# Fitting a nanobody to SycN

The surface covered by this nanobody lay on SycN, a type III secretion chaperone from Pseudomonas. It combined a helical face, where hydrophobic side chains mixed with polar ones, and neighbouring strands that offered both greasy surface and backbone groups for hydrogen bonding.

Target sequence: MRRAGGMSMDFCTAAVARFCRDLGVAPAHPQEPLLRLELPDADVLQLERLAGQLTLWLEFSVHGAMFERAMQCALRQVYEHQACGCLLRCGLLADDRLVLLAGLDEQGVTEQALHRAYRLLTRVRTEVLAA

Starting nanobody: QVQLVESGGGLVQPGGSLRLSCAASGRKFPGDGLLIQAWFRQAPGQGLEAVATIMPDEEFAYYADSVKGRFTISRDNSKNTLYLQMNSLRAEDTAVYYCAALEFGPRPKQYWGQGTLVTVSS

The predicted pose of the binder on its target:
């Protein structure tokens, strides 16, 4: 059988590259295990491939006056989404920056799965900021 | 892994009191107590409601309107334990109560407990 695998791109890398292109933030090296993408409004999206998982990290700012409500909303969203198809997590990077994380099994990463995870993160961000 | 464990739930009559505790099991939290901690509750058939939140400096606590004046959140840093003092309990306070924590840091984490049932009934 002719060797075809040496010519093909890793399917996860290809999906990541297409996803980033759709966002208008195409990285120079989409195969890297950690990608950091600058988004509008000082938001940051990171994609991390580690230990068979791909994790999307969406970082965004929260005004100090709304911080407690935003944090409570983020925790509630994490709890209520535990039954969904991707692991939603949240955290604090600083007293004015929240992070939302969505995890995917690397074997199940497709462009469509990346878009679904990103839409979840952005929807939750909107709810957190409106709290 | 850090696991939060609630205790102190049970059956109580209207007008009674309970004190809930939430302790970390396993490793101690990293950092110098830079945690935001909260109590949530979920009544049967209802969504999750934030009950009380305490900031790391303990000067700021936030309460849901439904519990203001009746519930008090507090933290004992020497015991690494979060408390919820619940006074003047009402039937609508019946719920599973959860503690939660958010940790600051370069790889931030959230933590949830398993819940403790509070039933307020005659």
């Amino acid at each position: 059988m002719r060797r075809a695998g040496g010519m093909s791109m890793d399917f996860c890398t290809a999906a990541v590259a297409r996803f980033c292109r759709d966002l208008g933030v195409a990285p120079a090296h989409p195969q890297e295990p950690l990608l950091r993408l600058e988004l509008p409004d000082a938001d940051v999206l990171q994609l991390e491939r580690l230990a068979g998982q791909l994790t999307l990290w969406l970082e965004f700012s929260v005004h100090g006056a709304m911080f407690e409500r935003a944090m409570q909303c983020a925790l509630r969203q994490v709890y209520e989404h535990q039954a969904c198809g991707c692991l939603l997590r949240c955290g604090l990077l600083a007293d004015d920056r929240l992070v939302l994380l969505a995890g995917l099994d690397e074997q199940g990463v497709t462009e469509q799965a990346l878009h679904r995870a990103y839409r979840l993160l952005t929807r939750v961000r909107t709810e957190v900021l409106a709290a | 892994q850090v696991q939060l464990v609630e205790s102190g739930g049970g059956l109580v009559q209207p007008g009674g009191s309970l004190r809930l505790s939430c302790a970390a099991s396993g490793r101690k939290f990293p950092g110098d107590g830079l945690l935001i901690q909260a109590w949530f509750r979920q009544a049967p058939g209802q969504g999750l409601e934030a009950v009380a939140t305490i900031m790391p400096d303990e000067e700021f606590a936030y309460y849901a309107d439904s519990v203001k004046g009746r519930f008090t959140i507090s933290r004992d840093n020497s015991k690494n334990t979060l408390y919820l003092q619940m006074n003047s309990l009402r039937a609508e306070d019946t719920a599973v109560y959860y503690c939660a924590a958010l940790e600051f840091g370069p790889r931030p984490k959230q933590y949830w407990g398993q819940g403790t049932l509070v039933t307020v009934s005659s």

Every structure and every change in binding described here came from computation, not measurement. Residues are numbered sequentially along each chain, not by an antibody scheme.

Initially, the binder's framework residues F40, L48, Y98 and W112 covered the helical face around target L75 and Y79, while CDR3 reached across target C90 to L93. Each candidate was built on, and compared with, the best design so far, called the template.

## Candidate 1: F104R and P108F

In CDR3, F104 rested against target L92 and D95, and P108 against target W57, G91, L92, L93 and V99. The double variant's predicted affinity was higher than the starting design's, and it became the template.

F108 kept most of proline's neighbours, exchanging target L92 for C90, while R104 found no lasting partner. The aromatic ring plausibly covered the hydrophobic strands better, although neither substitution was tested alone.

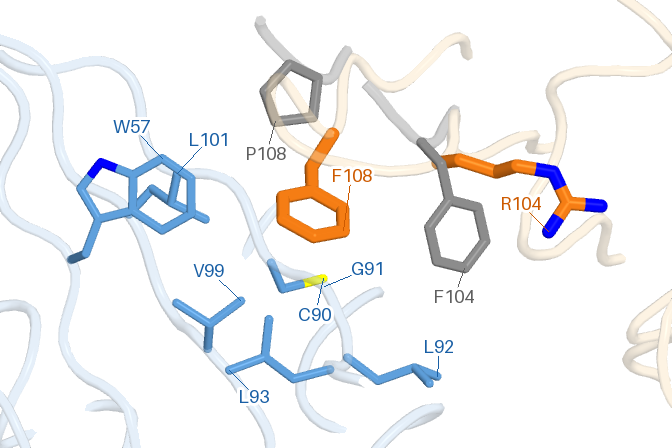
P108F and F104R near target W57, G91, L92 and V99, with the old binder laid onto the new pose, old side chains gray, new ones orange and target residues blue. Each close-up shows one of several predicted models, with close polar atoms joined by dashes; the text follows the consensus of the predictions, so the two can differ.

## Candidate 2: I36L and F108N

I36 in CDR1 touched target M71, and the binder's F108 lay across the strands. Predicted binding under these substitutions was severely impaired.

No reliable arrangement of the complex emerged. Polar asparagine probably suited the greasy patch poorly, though the leucine may have contributed.

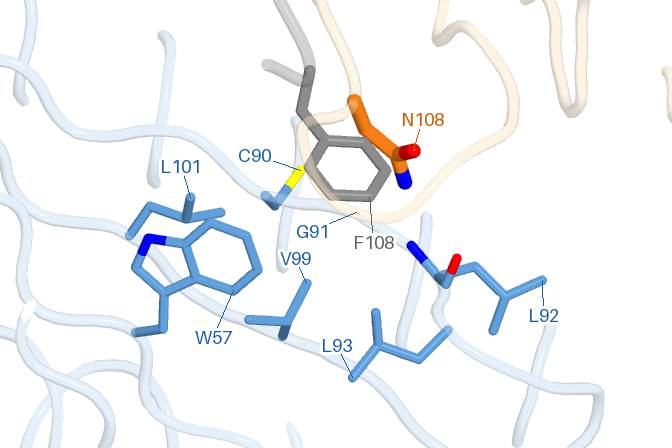
F108N among target W57, G91, L93 and V99.

## Candidate 3: Y62R

Y62 in CDR2 leaned on target E68. With arginine in place, the target was predicted to be engaged about as well as by the template, which was kept.

R62 formed a salt bridge with target E68 but also approached the positive target R69, so attraction and repulsion may have cancelled.

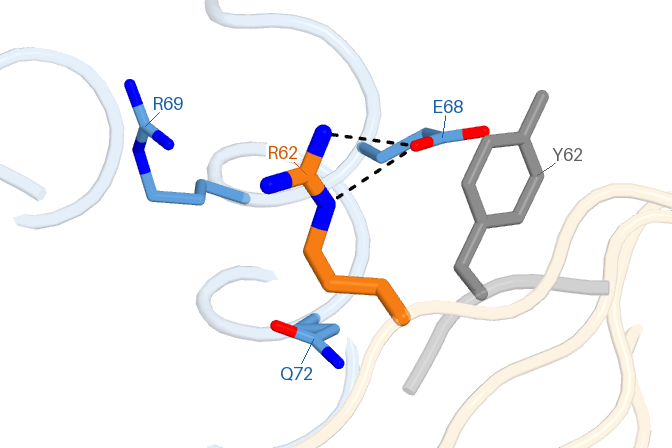
Y62R beside target E68, R69 and Q72.

## Candidate 4: P106A

P106 in CDR3 only grazed target W57. Alanine left the binder's modelled hold looser than the template's.

A106 grazed the same residue, so its direct contacts did not explain the loss. Proline restricts the backbone and may have helped shape the loop.

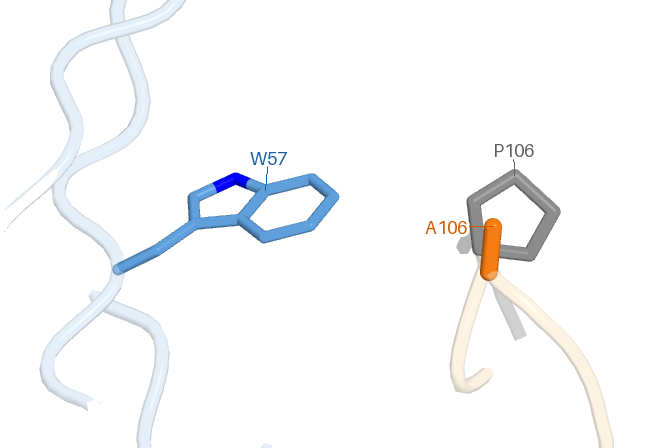
P106A next to target W57.

## Candidate 5: L35H, M55Q, P106V and F108Y

These substitutions spanned all three CDRs. Binder L35 had touched target L92, and binder M55 target F67, while in CDR3 P106 skimmed target W57 and F108 covered the strands. The variant's computed affinity was lower than the template's.

H35, Q55 and V106 made only glancing contacts, and Y108 reached target L101 but left W57 and C90. Weaker hydrophobic packing was a likely cause, with no single substitution identifiable as responsible.

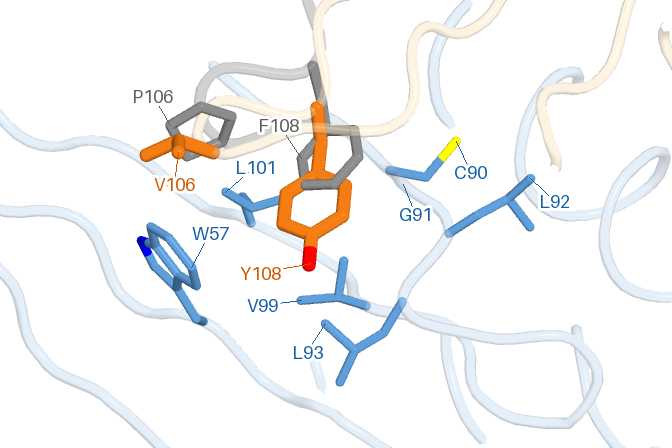
F108Y and P106V near target W57, L93, V99 and L101.

## Candidate 6: T53L, M55W, R107E and F108T

In CDR2, T53 hydrogen-bonded to target Q72 and M55 met target F67. In CDR3, R107 shared a backbone hydrogen bond with target R89, and F108 sat on the strands. Binding was predicted to be greatly impaired.

The binder could not be placed with confidence. Losing the ring at 108 fitted the pattern of candidate 2, but the added bulk in CDR2 or the charge reversal could also have mattered.

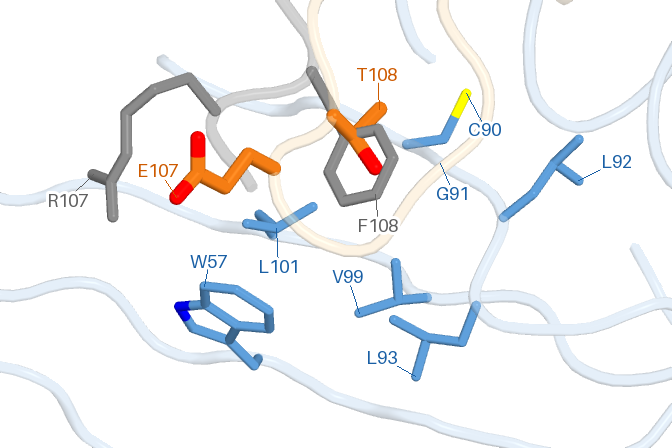
F108T and R107E with target W57, C90, L93 and V99.

## Candidate 7: Q37M and Q110T

Q37 in CDR1 had no stable target contact, whereas Q110 in CDR3 touched target V78 and hydrogen-bonded to the backbone of target L88. With both replaced, modelled engagement was worse than the template's.

The resulting structure was too uncertain to show why, or which substitution mattered.

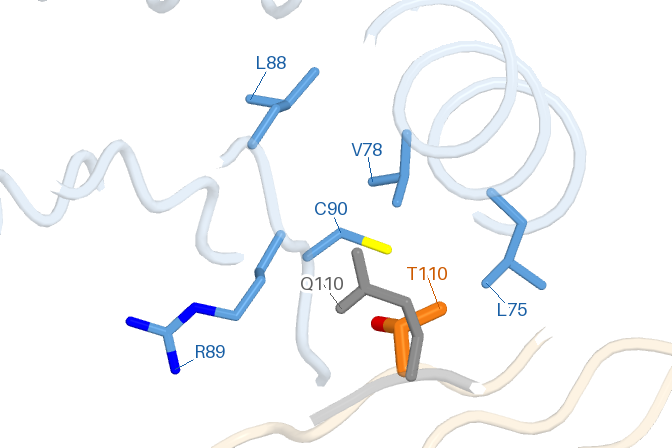
Q110T near target L75, V78 and L88.

## Candidate 8: Q110S

Here Q110 alone was replaced, the same residue that met target V78 and L88. Serine left the predicted hold tighter, and this candidate became the template.

S110 merely brushed target L75 and V78, while binder L35 gained target G91 and binder L102 lost target L75. These contacts did not clearly account for the gain. A small side chain may have let the loop settle more comfortably.

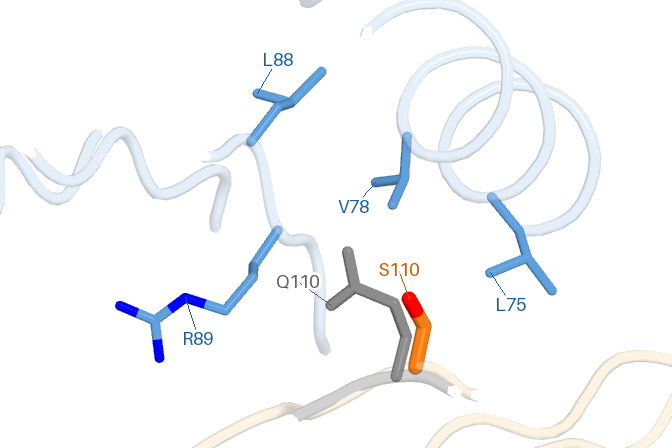
Q110S near target L75, V78, L88 and R89.

## Candidate 9: I36Y and D57S

The binder's I36 lay against target M71, and D57 in CDR2 had no consistent partner. The variant's expected affinity was far lower than the template's.

Y36 hydrogen-bonded to target E68 and packed against E68, M71 and L75, while binder T53 switched its hydrogen bond from target Q72 to E68. Such plausible contacts left the loss unexplained. Either the rearrangement or an indirect effect of D57S could have been costly.

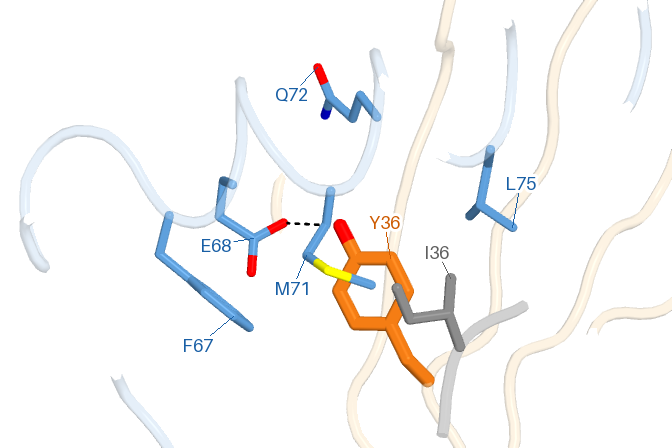
I36Y facing target E68, M71 and L75.

## Candidate 10: L35G, I36P, T53N and Y62D

In CDR1, L35 covered target G91 and L92, and I36 touched target M71. In CDR2, T53 and Y62 hydrogen-bonded to target Q72 and E68, respectively. Computed binding was heavily impaired.

P36 and N53 still met the helix, but G35 scarcely reached target L92, and D62 put a negative charge beside target E68. Repulsion and lost packing probably both contributed.

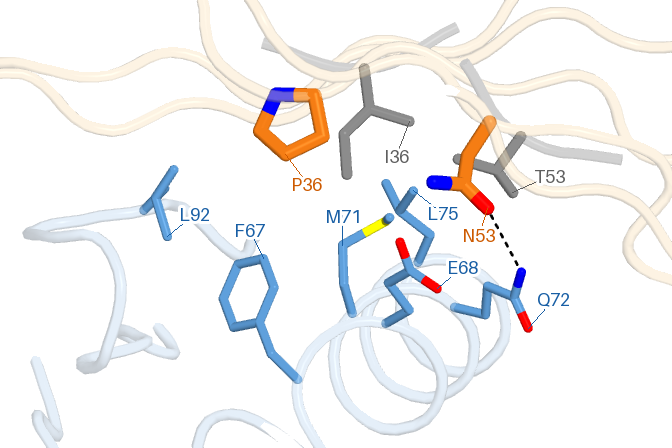
T53N and I36P with target F67, M71, Q72 and L92.

## Candidate 11: P30S, M55S, R107S and S110L

P30 in CDR1 made no regular contact, and M55 in CDR2 touched target F67. In CDR3, R107 had its backbone bond with target R89, and S110 skimmed target L75 and V78. With these substitutions, the target was predicted to be engaged far worse than by the template.

No dependable pose was found. Leucine may have crowded position 110, or serine at 55 may have given up useful packing.

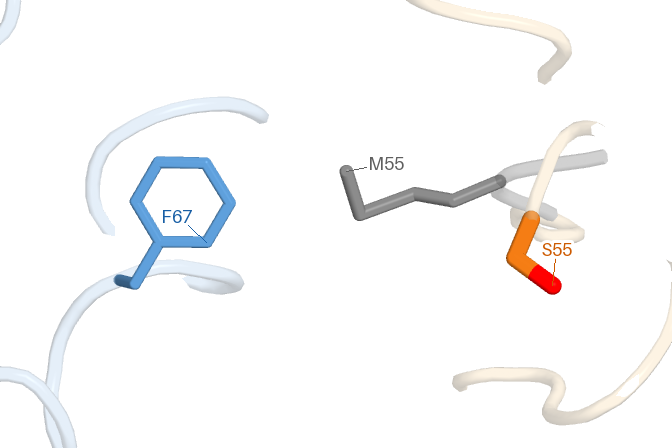
M55S beside target F67, with the variant laid onto the template's pose.

## Candidate 12: A38K, M55Y, L102M and S110A

A38 in CDR1 lacked a steady partner, and M55 in CDR2 met target F67. In CDR3, L102 rested on target C90 and S110 brushed the helix. The substitutions left the computed hold much looser than the template's.

The binder's placement was uncertain. A long, charged lysine may have been hard to accommodate, but the four effects could not be separated.

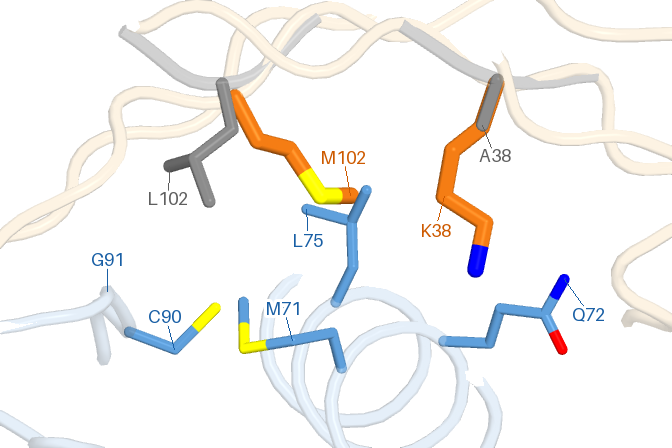
L102M and A38K near target M71, L75 and C90, with the variant laid onto the template's pose.

## Candidate 13: I36Y, M55Q, Y62F and L102D

The binder's I36, M55, Y62 and L102 touched target M71, F67, E68 and C90, respectively. Predicted affinity fell far below the template's.

There was no trustworthy structure to inspect. Aspartate at 102 would have brought charge to a hydrophobic spot, and phenylalanine at 62 lacked a hydroxyl for bonding to target E68, so both were plausible liabilities.

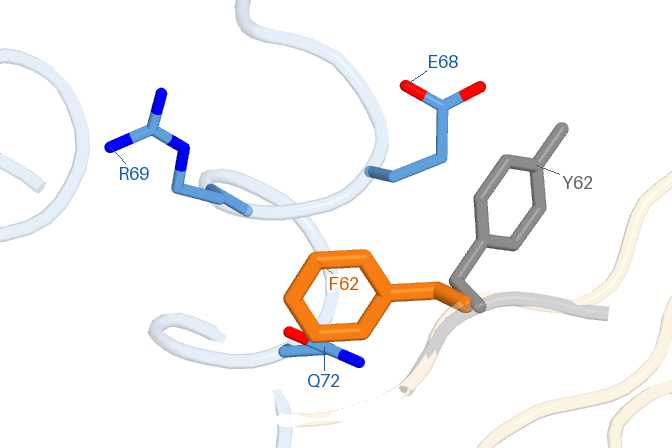
Y62F near target E68, R69 and Q72, with the variant laid onto the template's pose.

## Candidate 14: I36Y, L102M, E103R and K109T

The binder's I36 and L102 touched target M71 and C90, respectively, while E103 and K109 in CDR3 had no persistent contacts. Predicted binding was greatly improved, and this candidate became the template.

Y36 hydrogen-bonded to target E68 and lay against M71 and L75. M102 spanned helix and strand, touching target M71, L75, C90, G91 and L92. R103 made a backbone-to-backbone hydrogen bond with target L92, and T109 grazed target R89 to G91.

Flexible methionine and backbone pairing may have seated CDR3 more snugly. Yet Y36 had made the same contacts in candidate 9, and M102 had appeared in candidate 12, so the credit belonged to the combination.

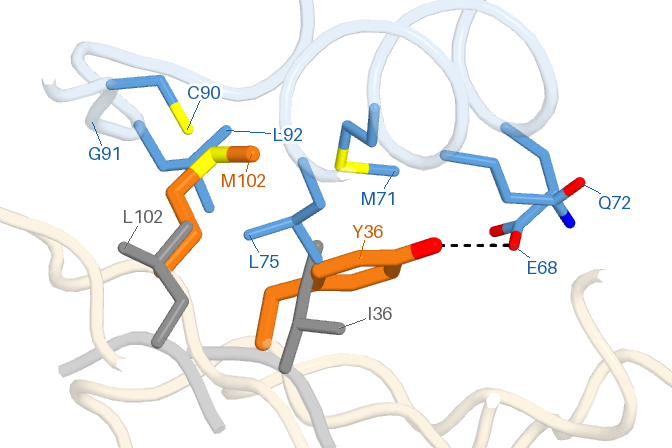
L102M and I36Y with target E68, M71, L75, C90 and L92.

## Candidate 15: A38S and R107Y

The binder's A38 now lightly touched target L75, and its R107 skimmed target L50. With both substituted, modelled engagement was far worse than the template's.

S38 kept the faint contact and Y107 had no steady one, but binder Y36 lost target E68 and L75 and met L92 instead. The damage may therefore have been indirect, through a shift at the helix.

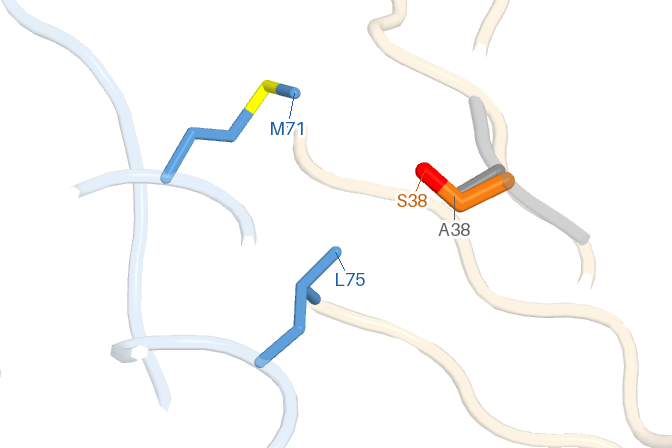
A38S beside target M71 and L75.

## Candidate 16: Y36D

The binder's Y36 hydrogen-bonded to target E68 and covered M71 and L75. Aspartate left the predicted hold far looser than the template's.

No convincing pose remained. This substitution probably both removed aromatic packing and set a negative charge against target E68.

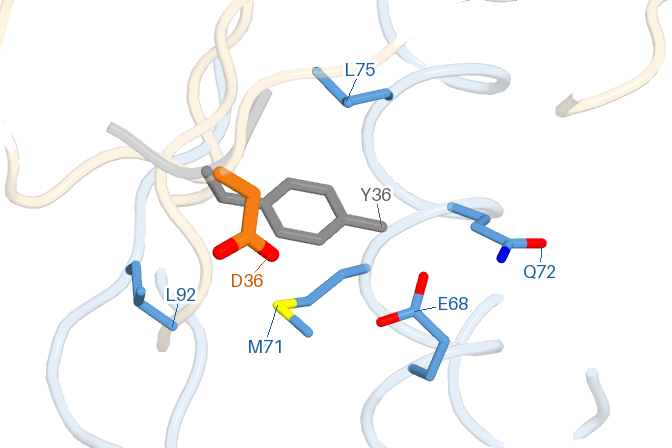
Y36D near target E68, M71 and L75, with the variant laid onto the template's pose.

## The resulting design

Candidate 14 was the best overall, with predicted binding far better than the start. It carried I36Y, L102M, E103R, F104R, P108F, K109T and Q110S.

Final sequence: QVQLVESGGGLVQPGGSLRLSCAASGRKFPGDGLLYQAWFRQAPGQGLEAVATIMPDEEFAYYADSVKGRFTISRDNSKNTLYLQMNSLRAEDTAVYYCAAMRRGPRFTSYWGQGTLVTVSS

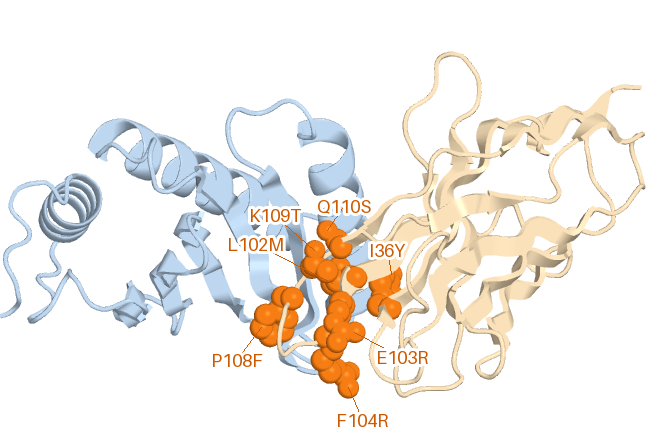
The whole final complex, with the target pale blue, the binder pale orange and side chains that differ from the start as orange spheres.

## What SycN wanted from a binder

On the helical face, the predictions favored tyrosine at binder position 36, covering target M71 and L75 while bonding to E68, though it succeeded only alongside the CDR3 substitutions. The binder's T53 and Y62 met the polar edge around target E68. Its framework residues F40, L48, Y98 and W112 covered the area around target L75 and Y79 but were never varied.

On the strands, the predictions favored a flexible hydrophobic side chain at binder position 102, phenylalanine at 108 and a small serine at 110, with proline retained at 106. In the final model, binder R103 and S110 paired with the backbone of target L92 and C90, and binder R104 formed a salt bridge with target D95.

The predictions disfavored aspartate at binder position 36 and alanine at 106. Less certainly, because they came with other substitutions, they also disfavored aspartate at 62 or 102, small polar residues at 108, and replacement of the binder's L35, A38 or M55.